# Designing an antibody Fv against an HxlR family regulator

The target is a bacterial HxlR family transcriptional regulator.

Target sequence (its residues carry no prefix): MKPTSKTNKENLKPCPRTLCPVATTLELISGKWKGIILYHLFTGDKRFSELKTLIEGVTHRSLTLQLRELEADGLITRTVFPVIPPHVEYALSPLGRTMEPIINAMYDWGVAYNTRQVDNMPTVQGNQ

Starting Fv (H: heavy, L: light, each numbered sequentially): VH: QVQLQQPGAELVKPGASVKLSCKASGYDFTFDAMHWVKQRPGRGLEWIGRIFTYLDYAKYNEKFKSKATLTVDKPSSTAYMQLSSLTSEDSAVYYCARTPILSPTYFDYWGQGTTVTVSS VL: QAVVTQESALTTSPGETVTLTCRSSTGALANDQAVNWVQEKPDHLFTGLIGGTSNRLPGVPARFSGSLIGNKAALTITGAQTEDEAIYFCALYPHFIWVFGGGTKLTVL

Computed backbone of the complex, before any changes:
């Protein structure tokens, strides 16, 4: 890994629209359910029905489409096991596994955000 | 082949800090999560935290958030855990352990542990 | 917060089949958690055995298998050997936090 010194010219550049690394990440995991699907796969491979049960509110069609997109982007794999009855599982690919810190940070930030929304809402009009 | 090397023992005084090392060899240190685990007799294993080496990003067990600090030095392939404000409750064996990132997550290699003794 | 419970001790004999279990305080393990099993032998020698509930790590003898049985994870040793005498820990990964069980001391007489 190259040094990422604060005096490096790359640290001073704006995030260009077409080359922004944030946009790269968003293109891979954007969508209503993709982050949540990845979240559940970090604890083990799952069948379609297991993911549908774990993800409250997802429709069969939405889950199917987002699993296909994740597979097409190379973040997950789909495996058919030759057993009776037939058994299909989804798993993180090697690339998908490298996203664990990102999903972890999203989870932690979300917990903190949700806690502040309940506990610490300021009252602006009442206090002026 | 894959080895995680830890010093055998550290003797420290209450109130002091200690920095434990875990030197990795025999594999590419870039894509790992390096974990730290505490063992005391009769208490099983306690997960302290882990650091993702490629992002220098650490996650801690809440119990240890104010006790432990995890860092890595990539050029030397060494992970560190600093324990602060030591008490007798910190006397334990501390292990480093690896979960690879590019394959299914499991604890595959462990260091031999460093015995920390906090005595007055 | 999850608490992971294992038998404190089990005794078996060479050639017998023994099953160690691992239970979470937060419910059944069937669909929510991948279970890891690790072995501790004397002088702090830790070796990974099972990841993802049932996947043997490279080099782990075939007599070791992992599964889910009811609401528990299980490590089964089919045809136990004297060198299998050790402490066995399970570990769970709820919400990006690892939680270890208390360990099961297996004696092979």
């Amino acid at each position: 890994m190259k040094p990422t010194s604060k005096t490096n010219k790359e640290n001073l550049k704006p995030c260009p629209r077409t080359l922004c690394p944030v946009a790269t990440t968003l293109e891979l995991i954007s969508g209503k359910w993709k982050g949540i699907i990845l979240y559940h796969l970090f604890t083990g491979d799952k069948r379609f029905s297991e993911l549908k049960t774990l993800i409250e509110g997802v429709t069969h069609r939405s889950l199917t489409l987002q699993l296909r997109e994740l597979e097409a982007d190379g973040l997950i794999t789909r495996t058919v096991f030759p057993v009776i009855p037939p058994h299909v599982e989804y798993a993180l690919s090697p690339l998908g596994r490298t996203m664990e810190p990102i999903i972890n940070a999203m989870y932690d930030w979300g917990v903190a955000y949700n806690t502040r929304q309940v506990d610490n809402m300021p009252t602006v009009q009442g206090n002026q | 082949q894959v080895q995680l090397q830890q010093p055998g023992a550290e003797l420290v005084k209450p109130g002091a800090s200690v920095k434990l090392s875990c030197k990795a060899s025999g594999y590419d240190f870039t894509f790992d999560a390096m974990h730290w685990v505490k063992q005391r007799p009769g208490r099983g294993l306690e997960w302290i935290g882990r650091i993702f080496t490629y992002l220098d990003y650490a996650k801690y067990n809440e119990k240890f958030k104010s006790k432990a600090t995890l860092t890595v030095d990539k050029p030397s392939s060494t992970a560190y855990m600093q324990l602060s404000s030591l008490t007798s409750e910190d006397s334990a064996v501390y292990y480093c352990a690896r979960t690879p990132i590019l394959s299914p997550t499991y604890f595959d290699y462990w260091g031999q542990g460093t015995t920390v003794t906090v005595s007055s | 917060q999850a608490v992971v419970t294992q038998e404190s001790a089990l005794t078996t004999s060479p050639g017998e089949t023994v099953t160690l279990t691992c239970r979470s305080s937060t419910g059944a393990l069937a669909n929510d958690q991948a279970v890891n099993w690790v072995q501790e032998k004397p002088d702090h020698l830790f070796t990974g055995l099972i990841g993802g509930t049932s996947n043997r790590l490279p080099g782990v003898p075939a007599r070791f298998s992992g599964s889910l049985i009811g609401n528990k994870a299980a490590l089964t040793i089919t045809g136990a050997q004297t060198e299998d005498e050790a402490i066995y820990f399970c570990a769970l990964y709820p919400h990006f936090i690892w939680v270890f069980g208390g360990g099961t001391k297996l004696t092979v007489l």

All structures and binding effects here are computed, and none is measured.

## Step 1: H:I101V/H:P104K/L:L29I

H:I101V/H:P104K/L:L29I probably improves binding and becomes the working design. In CDR-H3, H:Lys104 keeps proline's packing on Arg97 and adds a salt bridge to Asp45, a plausible source of the gain. H:Val101 packs on Arg97 and Thr98 as isoleucine did, while L:29 makes no lasting contact either way. L:Asn31 gains a backbone hydrogen bond to Lys46, and L:Ala34 loses one to Thr43.

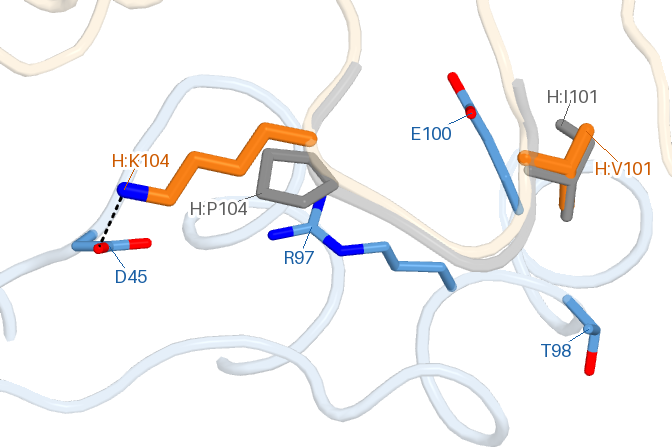
H:I101V/H:P104K near Asp45, Arg97 and Thr98, with old side chains gray, new ones orange and target residues blue. Each close-up shows one of several predicted models, with close polar atoms joined by dashes; some don't hold up in repeat predictions, and the text doesn't count them.

## Step 2: L:A30G/L:A34G

L:A30G/L:A34G is a predicted gain for binding and is carried forward. In CDR-L1, L:30 has no stable contact before or after, and L:Gly34 only grazes Thr43, where alanine packed. The contacts do not explain the gain.

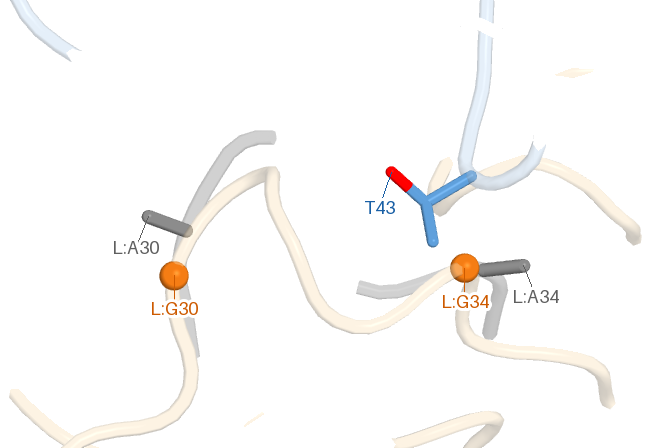
L:A30G/L:A34G near Thr43.

## Step 3: H:F52I/H:L102F

H:F52I/H:L102F makes the Fv bind worse in the model and is dropped. In CDR-H2, H:Phe52 spans Glu100 and Pro101, whereas isoleucine reaches only Pro101. H:Tyr54 also loses its packing on Pro101, and H:Lys104 its packing on Arg97. H:Phe102 meets Pro94 as leucine did. Reduced coverage of the target helix may outweigh the few contacts gained elsewhere.

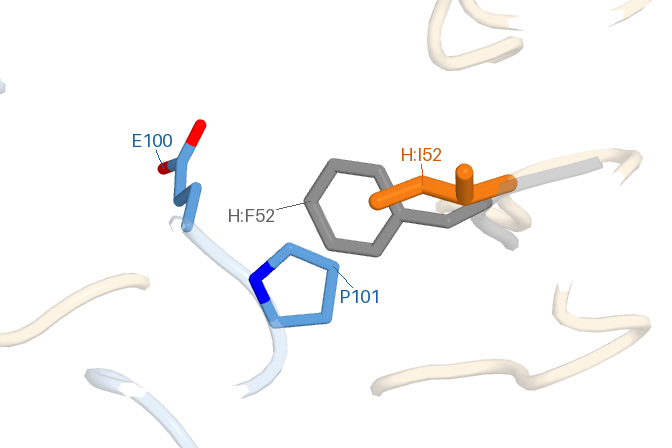
H:F52I beside Glu100 and Pro101.

## Step 4: H:K104P/L:G34F/L:H95F

The effect of H:K104P/L:G34F/L:H95F is a much looser predicted hold, so the working design stands. The variant has no reliable placement on the target, leaving its contacts unknown. Proline cannot keep the Asp45 salt bridge, and phenylalanine cannot reproduce the hydrogen bonds from L:His95 to Tyr39 and Tyr107. L:Phe34 also adds bulk near Thr43. Any of these could contribute.

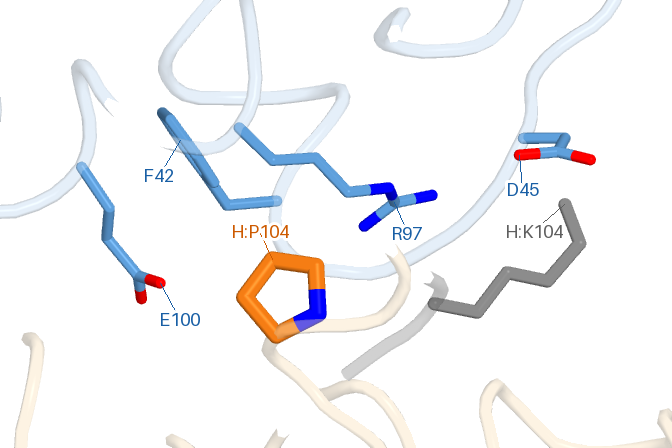
H:K104P laid onto the earlier design's pose, near Asp45 and Arg97.

## Step 5: H:S103E/L:N31I/L:P94G

With H:S103E/L:N31I/L:P94G, predicted affinity rises, and all three edits join the working design. L:Ile31 keeps the backbone hydrogen bond to Lys46, but trades asparagine's Lys46 packing and Glu50 hydrogen bond for packing on Glu50 and Leu54. A nonpolar side chain plausibly suits Leu54. H:Glu103 loses serine's backbone bond to Arg97 and only brushes it, while L:Gly94 newly skims Thr43.

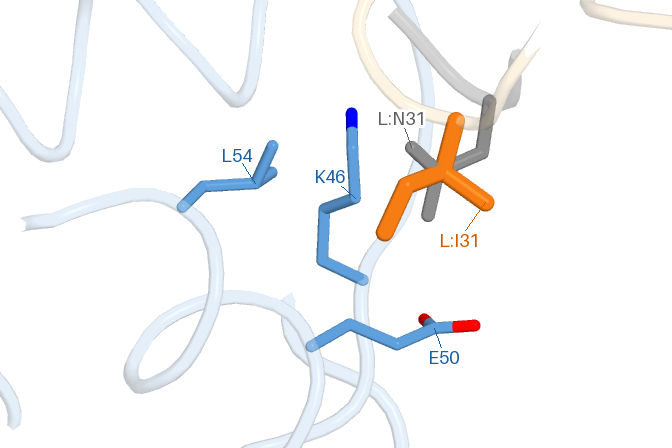
L:N31I among Lys46, Glu50 and Leu54.

## Step 6: H:R50I/L:D32V

H:R50I/L:D32V probably impairs binding severely and is set aside. The model cannot place this variant with confidence. Isoleucine cannot make the hydrogen bond from H:Arg50 to Asn104, whereas L:Asp32 had only glancing contact with Thr43 and Leu54. The lost bond is a candidate cause, though either edit might disturb the loops.

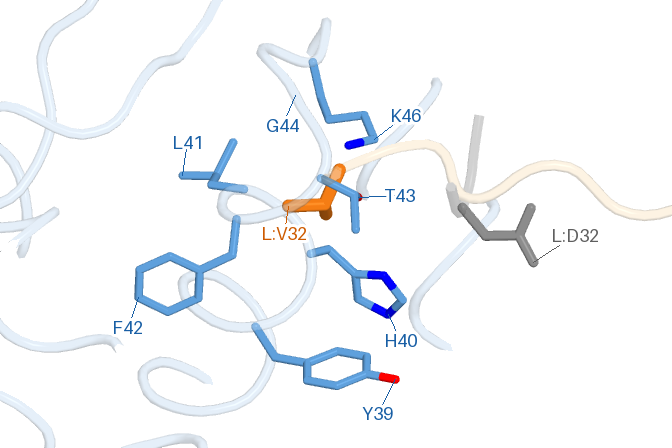
L:D32V laid onto the earlier design's pose, near Phe42, Thr43 and Gly44.

## Step 7: H:Y54N/H:L102F/L:F96L

H:Y54N/H:L102F/L:F96L is a large predicted loss and is not kept. H:Tyr54 hydrogen-bonds to the Thr98 backbone and packs on Thr98 and Pro101, which asparagine hardly reaches. In CDR-L3, L:Leu96 retains Tyr39, Asn104 and Tyr107 but loses Glu100 and Ile103. H:Tyr57 loses Pro101, and L:His95 loses Tyr107. Shrinking two aromatics likely costs more than H:Phe102 recovers by reaching Thr98.

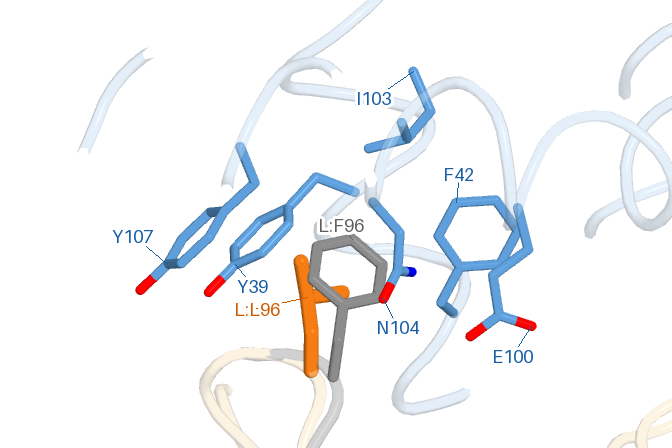
L:F96L among Tyr39, Glu100, Ile103, Asn104 and Tyr107.

## Step 8: H:Y54L/H:K59S/L:G34R

H:Y54L/H:K59S/L:G34R leaves modelled binding about the same, and the working design stays. H:Leu54 gives up tyrosine's hydrogen bond and packing, and H:Ser59 exchanges the Asp108 salt bridge for a hydrogen bond to Asn104. L:Arg34 bonds to the Phe42 backbone and packs on Thr43, while L:Phe96 picks up Phe42. Gains and losses may cancel.

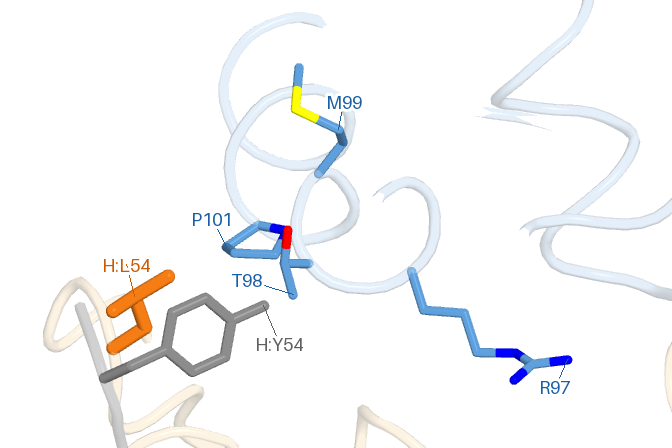
H:Y54L beside Thr98 and Pro101.

## Step 9: H:E103Y/L:Y93N

H:E103Y/L:Y93N greatly loosens the predicted hold and is discarded. L:Tyr93 hydrogen-bonds to Glu100, but the shorter asparagine rests on Thr43 instead. H:103 scarcely meets Arg97 with either side chain, so the missing Glu100 bond is the likelier cause. New CDR-L1 contacts with Thr43, Lys46 and Leu54 do not compensate.

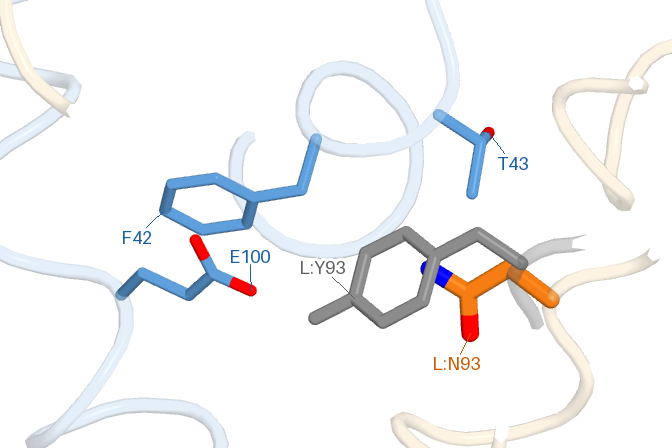
L:Y93N near Thr43 and Glu100.

## Step 10: H:L102F/L:I31V/L:G34E

With H:L102F/L:I31V/L:G34E, predicted affinity falls, and the edits are dropped. H:Phe102 adds Thr98 to its Pro94 contact, but neighboring H:Val101 loses Arg97. L:Val31 trades Glu50 packing for Lys46, and L:Glu34 packs on Thr43. These contacts offer no clear cause, although every variant carrying H:L102F so far has fared worse.

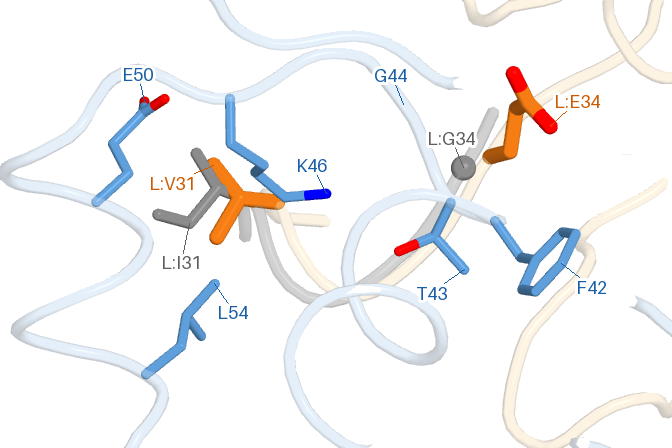
L:I31V/L:G34E near Thr43, Lys46, Glu50 and Leu54.

## Step 11: L:G34S/L:F96L

L:G34S/L:F96L probably impairs binding and is not carried forward. L:Ser34 gains packing on Thr43. As in step 7, L:Leu96 loses Glu100 and Ile103, and L:His95 loses Tyr107. The repeated pattern suggests that leucine underfills the space the phenylalanine ring occupies.

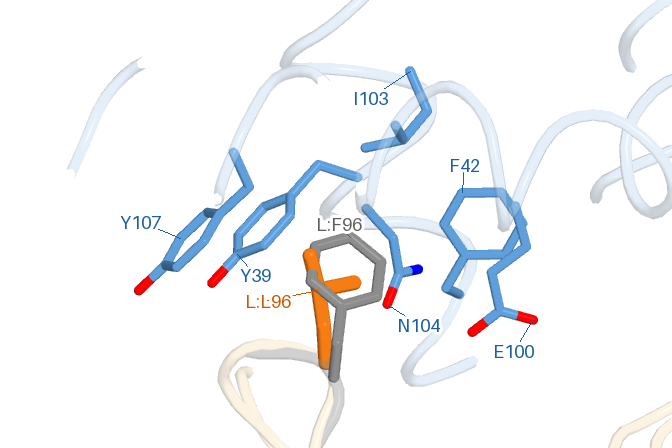
L:F96L near Tyr39, Glu100, Ile103 and Tyr107.

## Step 12: H:Y57M/H:L102H/L:H95D

H:Y57M/H:L102H/L:H95D is a loss for predicted binding, so the working design remains. H:Tyr57 lies across Pro101, Asn104 and Ala105 and hydrogen-bonds to Asp108. Methionine, lacking both ring and hydroxyl, keeps only Pro101, and H:His102 largely releases Pro94. These losses seem to outweigh new hydrogen bonds from L:Asp95 to Tyr39 and Tyr107 and from CDR-H3 to Arg97.

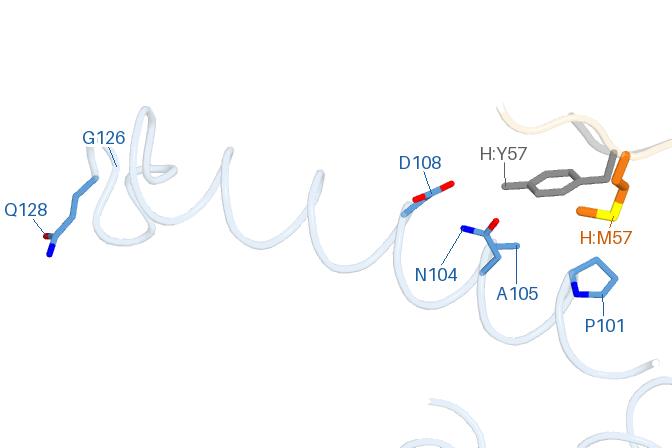
H:Y57M beside Pro101, Asn104, Ala105 and Asp108.

## Step 13: H:L55A/L:I31V

H:L55A/L:I31V makes the Fv bind no differently in the model and is not adopted. H:Ala55 still packs on Pro101. L:Val31 keeps the Lys46 backbone bond and the Glu50 and Leu54 contacts, and adds Lys46 packing. Smaller nonpolar side chains appear sufficient at both sites.

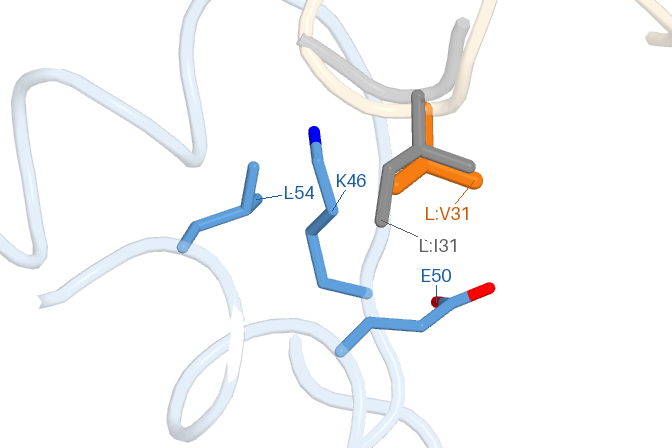
L:I31V among Lys46, Glu50 and Leu54.

## Step 14: H:Y57H/H:K104R/L:Y93E

The predicted hold with H:Y57H/H:K104R/L:Y93E is far looser, and the edits are set aside. L:Glu93 replaces the hydrogen bond to Glu100 with a nearby negative charge, which likely repels it. H:His57 keeps Pro101 and Asn104 but loses Ala105 and Asp108. H:Arg104 preserves the Asp45 salt bridge without packing on Arg97.

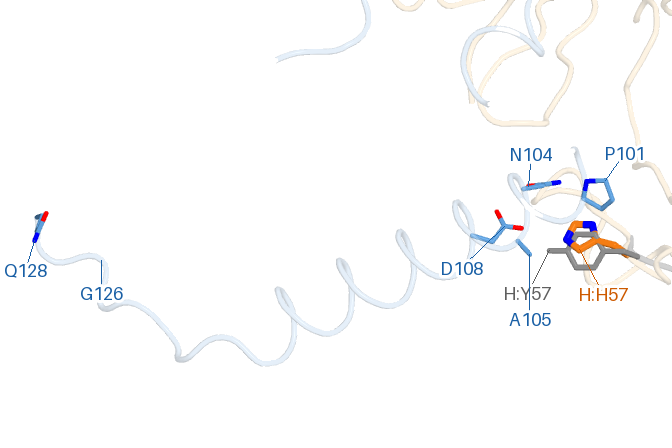
H:Y57H near Pro101, Asn104, Ala105 and Asp108.

## Step 15: H:F52I/H:L55I/H:Y106F

With H:F52I/H:L55I/H:Y106F, computed affinity falls sharply, and the working design is unchanged. H:Ile52 again loses Glu100, H:Ile55 keeps Pro101, and H:Phe106 gives up a marginal contact with Gly44. The missing H:52 ring is a recurring suspect, but these modest changes do not explain the size of the drop.

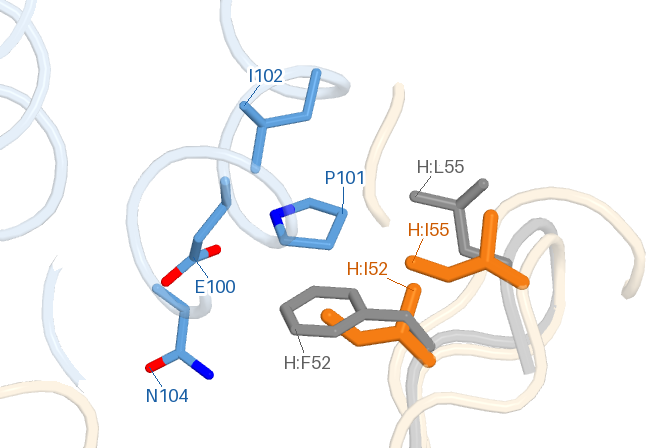
H:F52I/H:L55I beside Glu100 and Pro101.

## Step 16: H:K59N/L:F96Y

H:K59N/L:F96Y probably weakens binding greatly and is discarded. H:Asn59 exchanges the Asp108 salt bridge for a hydrogen bond to Asn104, and H:Arg50 loses its own bond to Asn104. L:Tyr96 keeps all of phenylalanine's contacts. The salt bridge also disappears in the neutral step 8, so the lost H:Arg50 bond or a poorly accommodated L:96 hydroxyl may matter more.

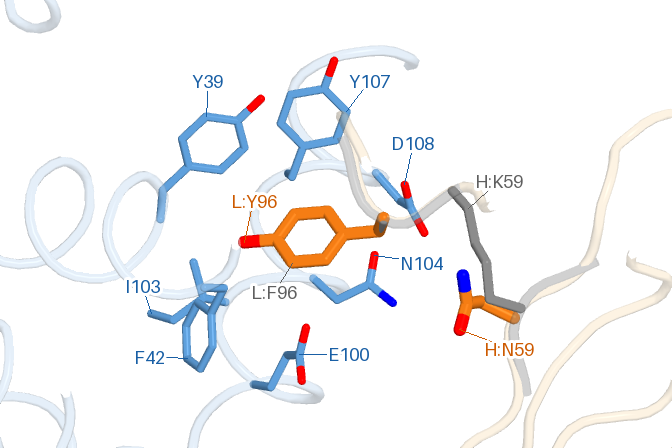
H:K59N/L:F96Y near Tyr39, Asn104, Tyr107 and Asp108.

## Step 17: H:F52V/L:Y93G

H:F52V/L:Y93G is a large loss for modelled binding and is dropped. Both positions release Glu100: valine packs only on Pro101, and glycine just brushes Thr43. H:Arg50 loses its Asn104 bond as H:Lys59 gains one, and H:Tyr57 loses packing on Asn104 and Ala105. Removing both rings likely unsettles the neighboring contacts.

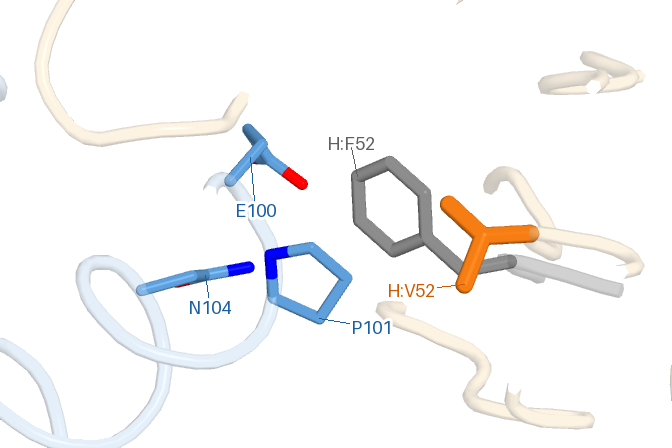
H:F52V beside Glu100, Pro101 and Asn104.

## The final design

The best design is the working design from step 5, carrying H:I101V/H:S103E/H:P104K and L:L29I/L:A30G/L:N31I/L:A34G/L:P94G. It is predicted to bind far better than the start, with a confidently modelled interface.

Final sequence: VH: QVQLQQPGAELVKPGASVKLSCKASGYDFTFDAMHWVKQRPGRGLEWIGRIFTYLDYAKYNEKFKSKATLTVDKPSSTAYMQLSSLTSEDSAVYYCARTPVLEKTYFDYWGQGTTVTVSS VL: QAVVTQESALTTSPGETVTLTCRSSTGAIGIDQGVNWVQEKPDHLFTGLIGGTSNRLPGVPARFSGSLIGNKAALTITGAQTEDEAIYFCALYGHFIWVFGGGTKLTVL

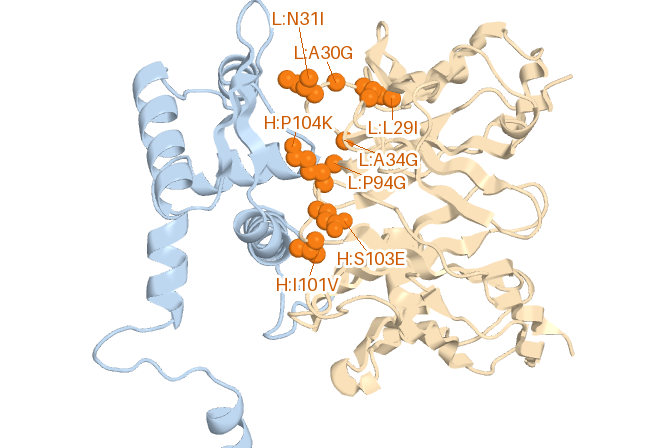
The final complex, with the target pale blue, the binder pale orange and side chains differing from the start as orange spheres.

## What this target wants

The predictions favor aromatic coverage of the helix from Arg97 to Asp108. H:Phe52 covers Glu100 and Pro101, L:Tyr93 hydrogen-bonds to Glu100, and H:Tyr57 stretches from Pro101 to Asp108. L:Phe96 sits among Tyr39, Glu100, Ile103, Asn104 and Tyr107. Every variant replacing one of these fares worse, though no edit is tested alone.

Around that core, the predictions favor H:Arg50 bonded to Asn104, lysine at H:104 opposite Asp45, leucine at H:102 on Pro94, and isoleucine or valine at L:31 against Leu54. H:55 tolerates alanine. H:Tyr54 and H:Lys59 make useful-looking contacts, but can be replaced without predicted cost alongside L:G34R.

The modelled results argue against shrinking the core rings, placing an acid beside Glu100, putting a ring at H:102, or disrupting the H:Arg50 bond to Asn104.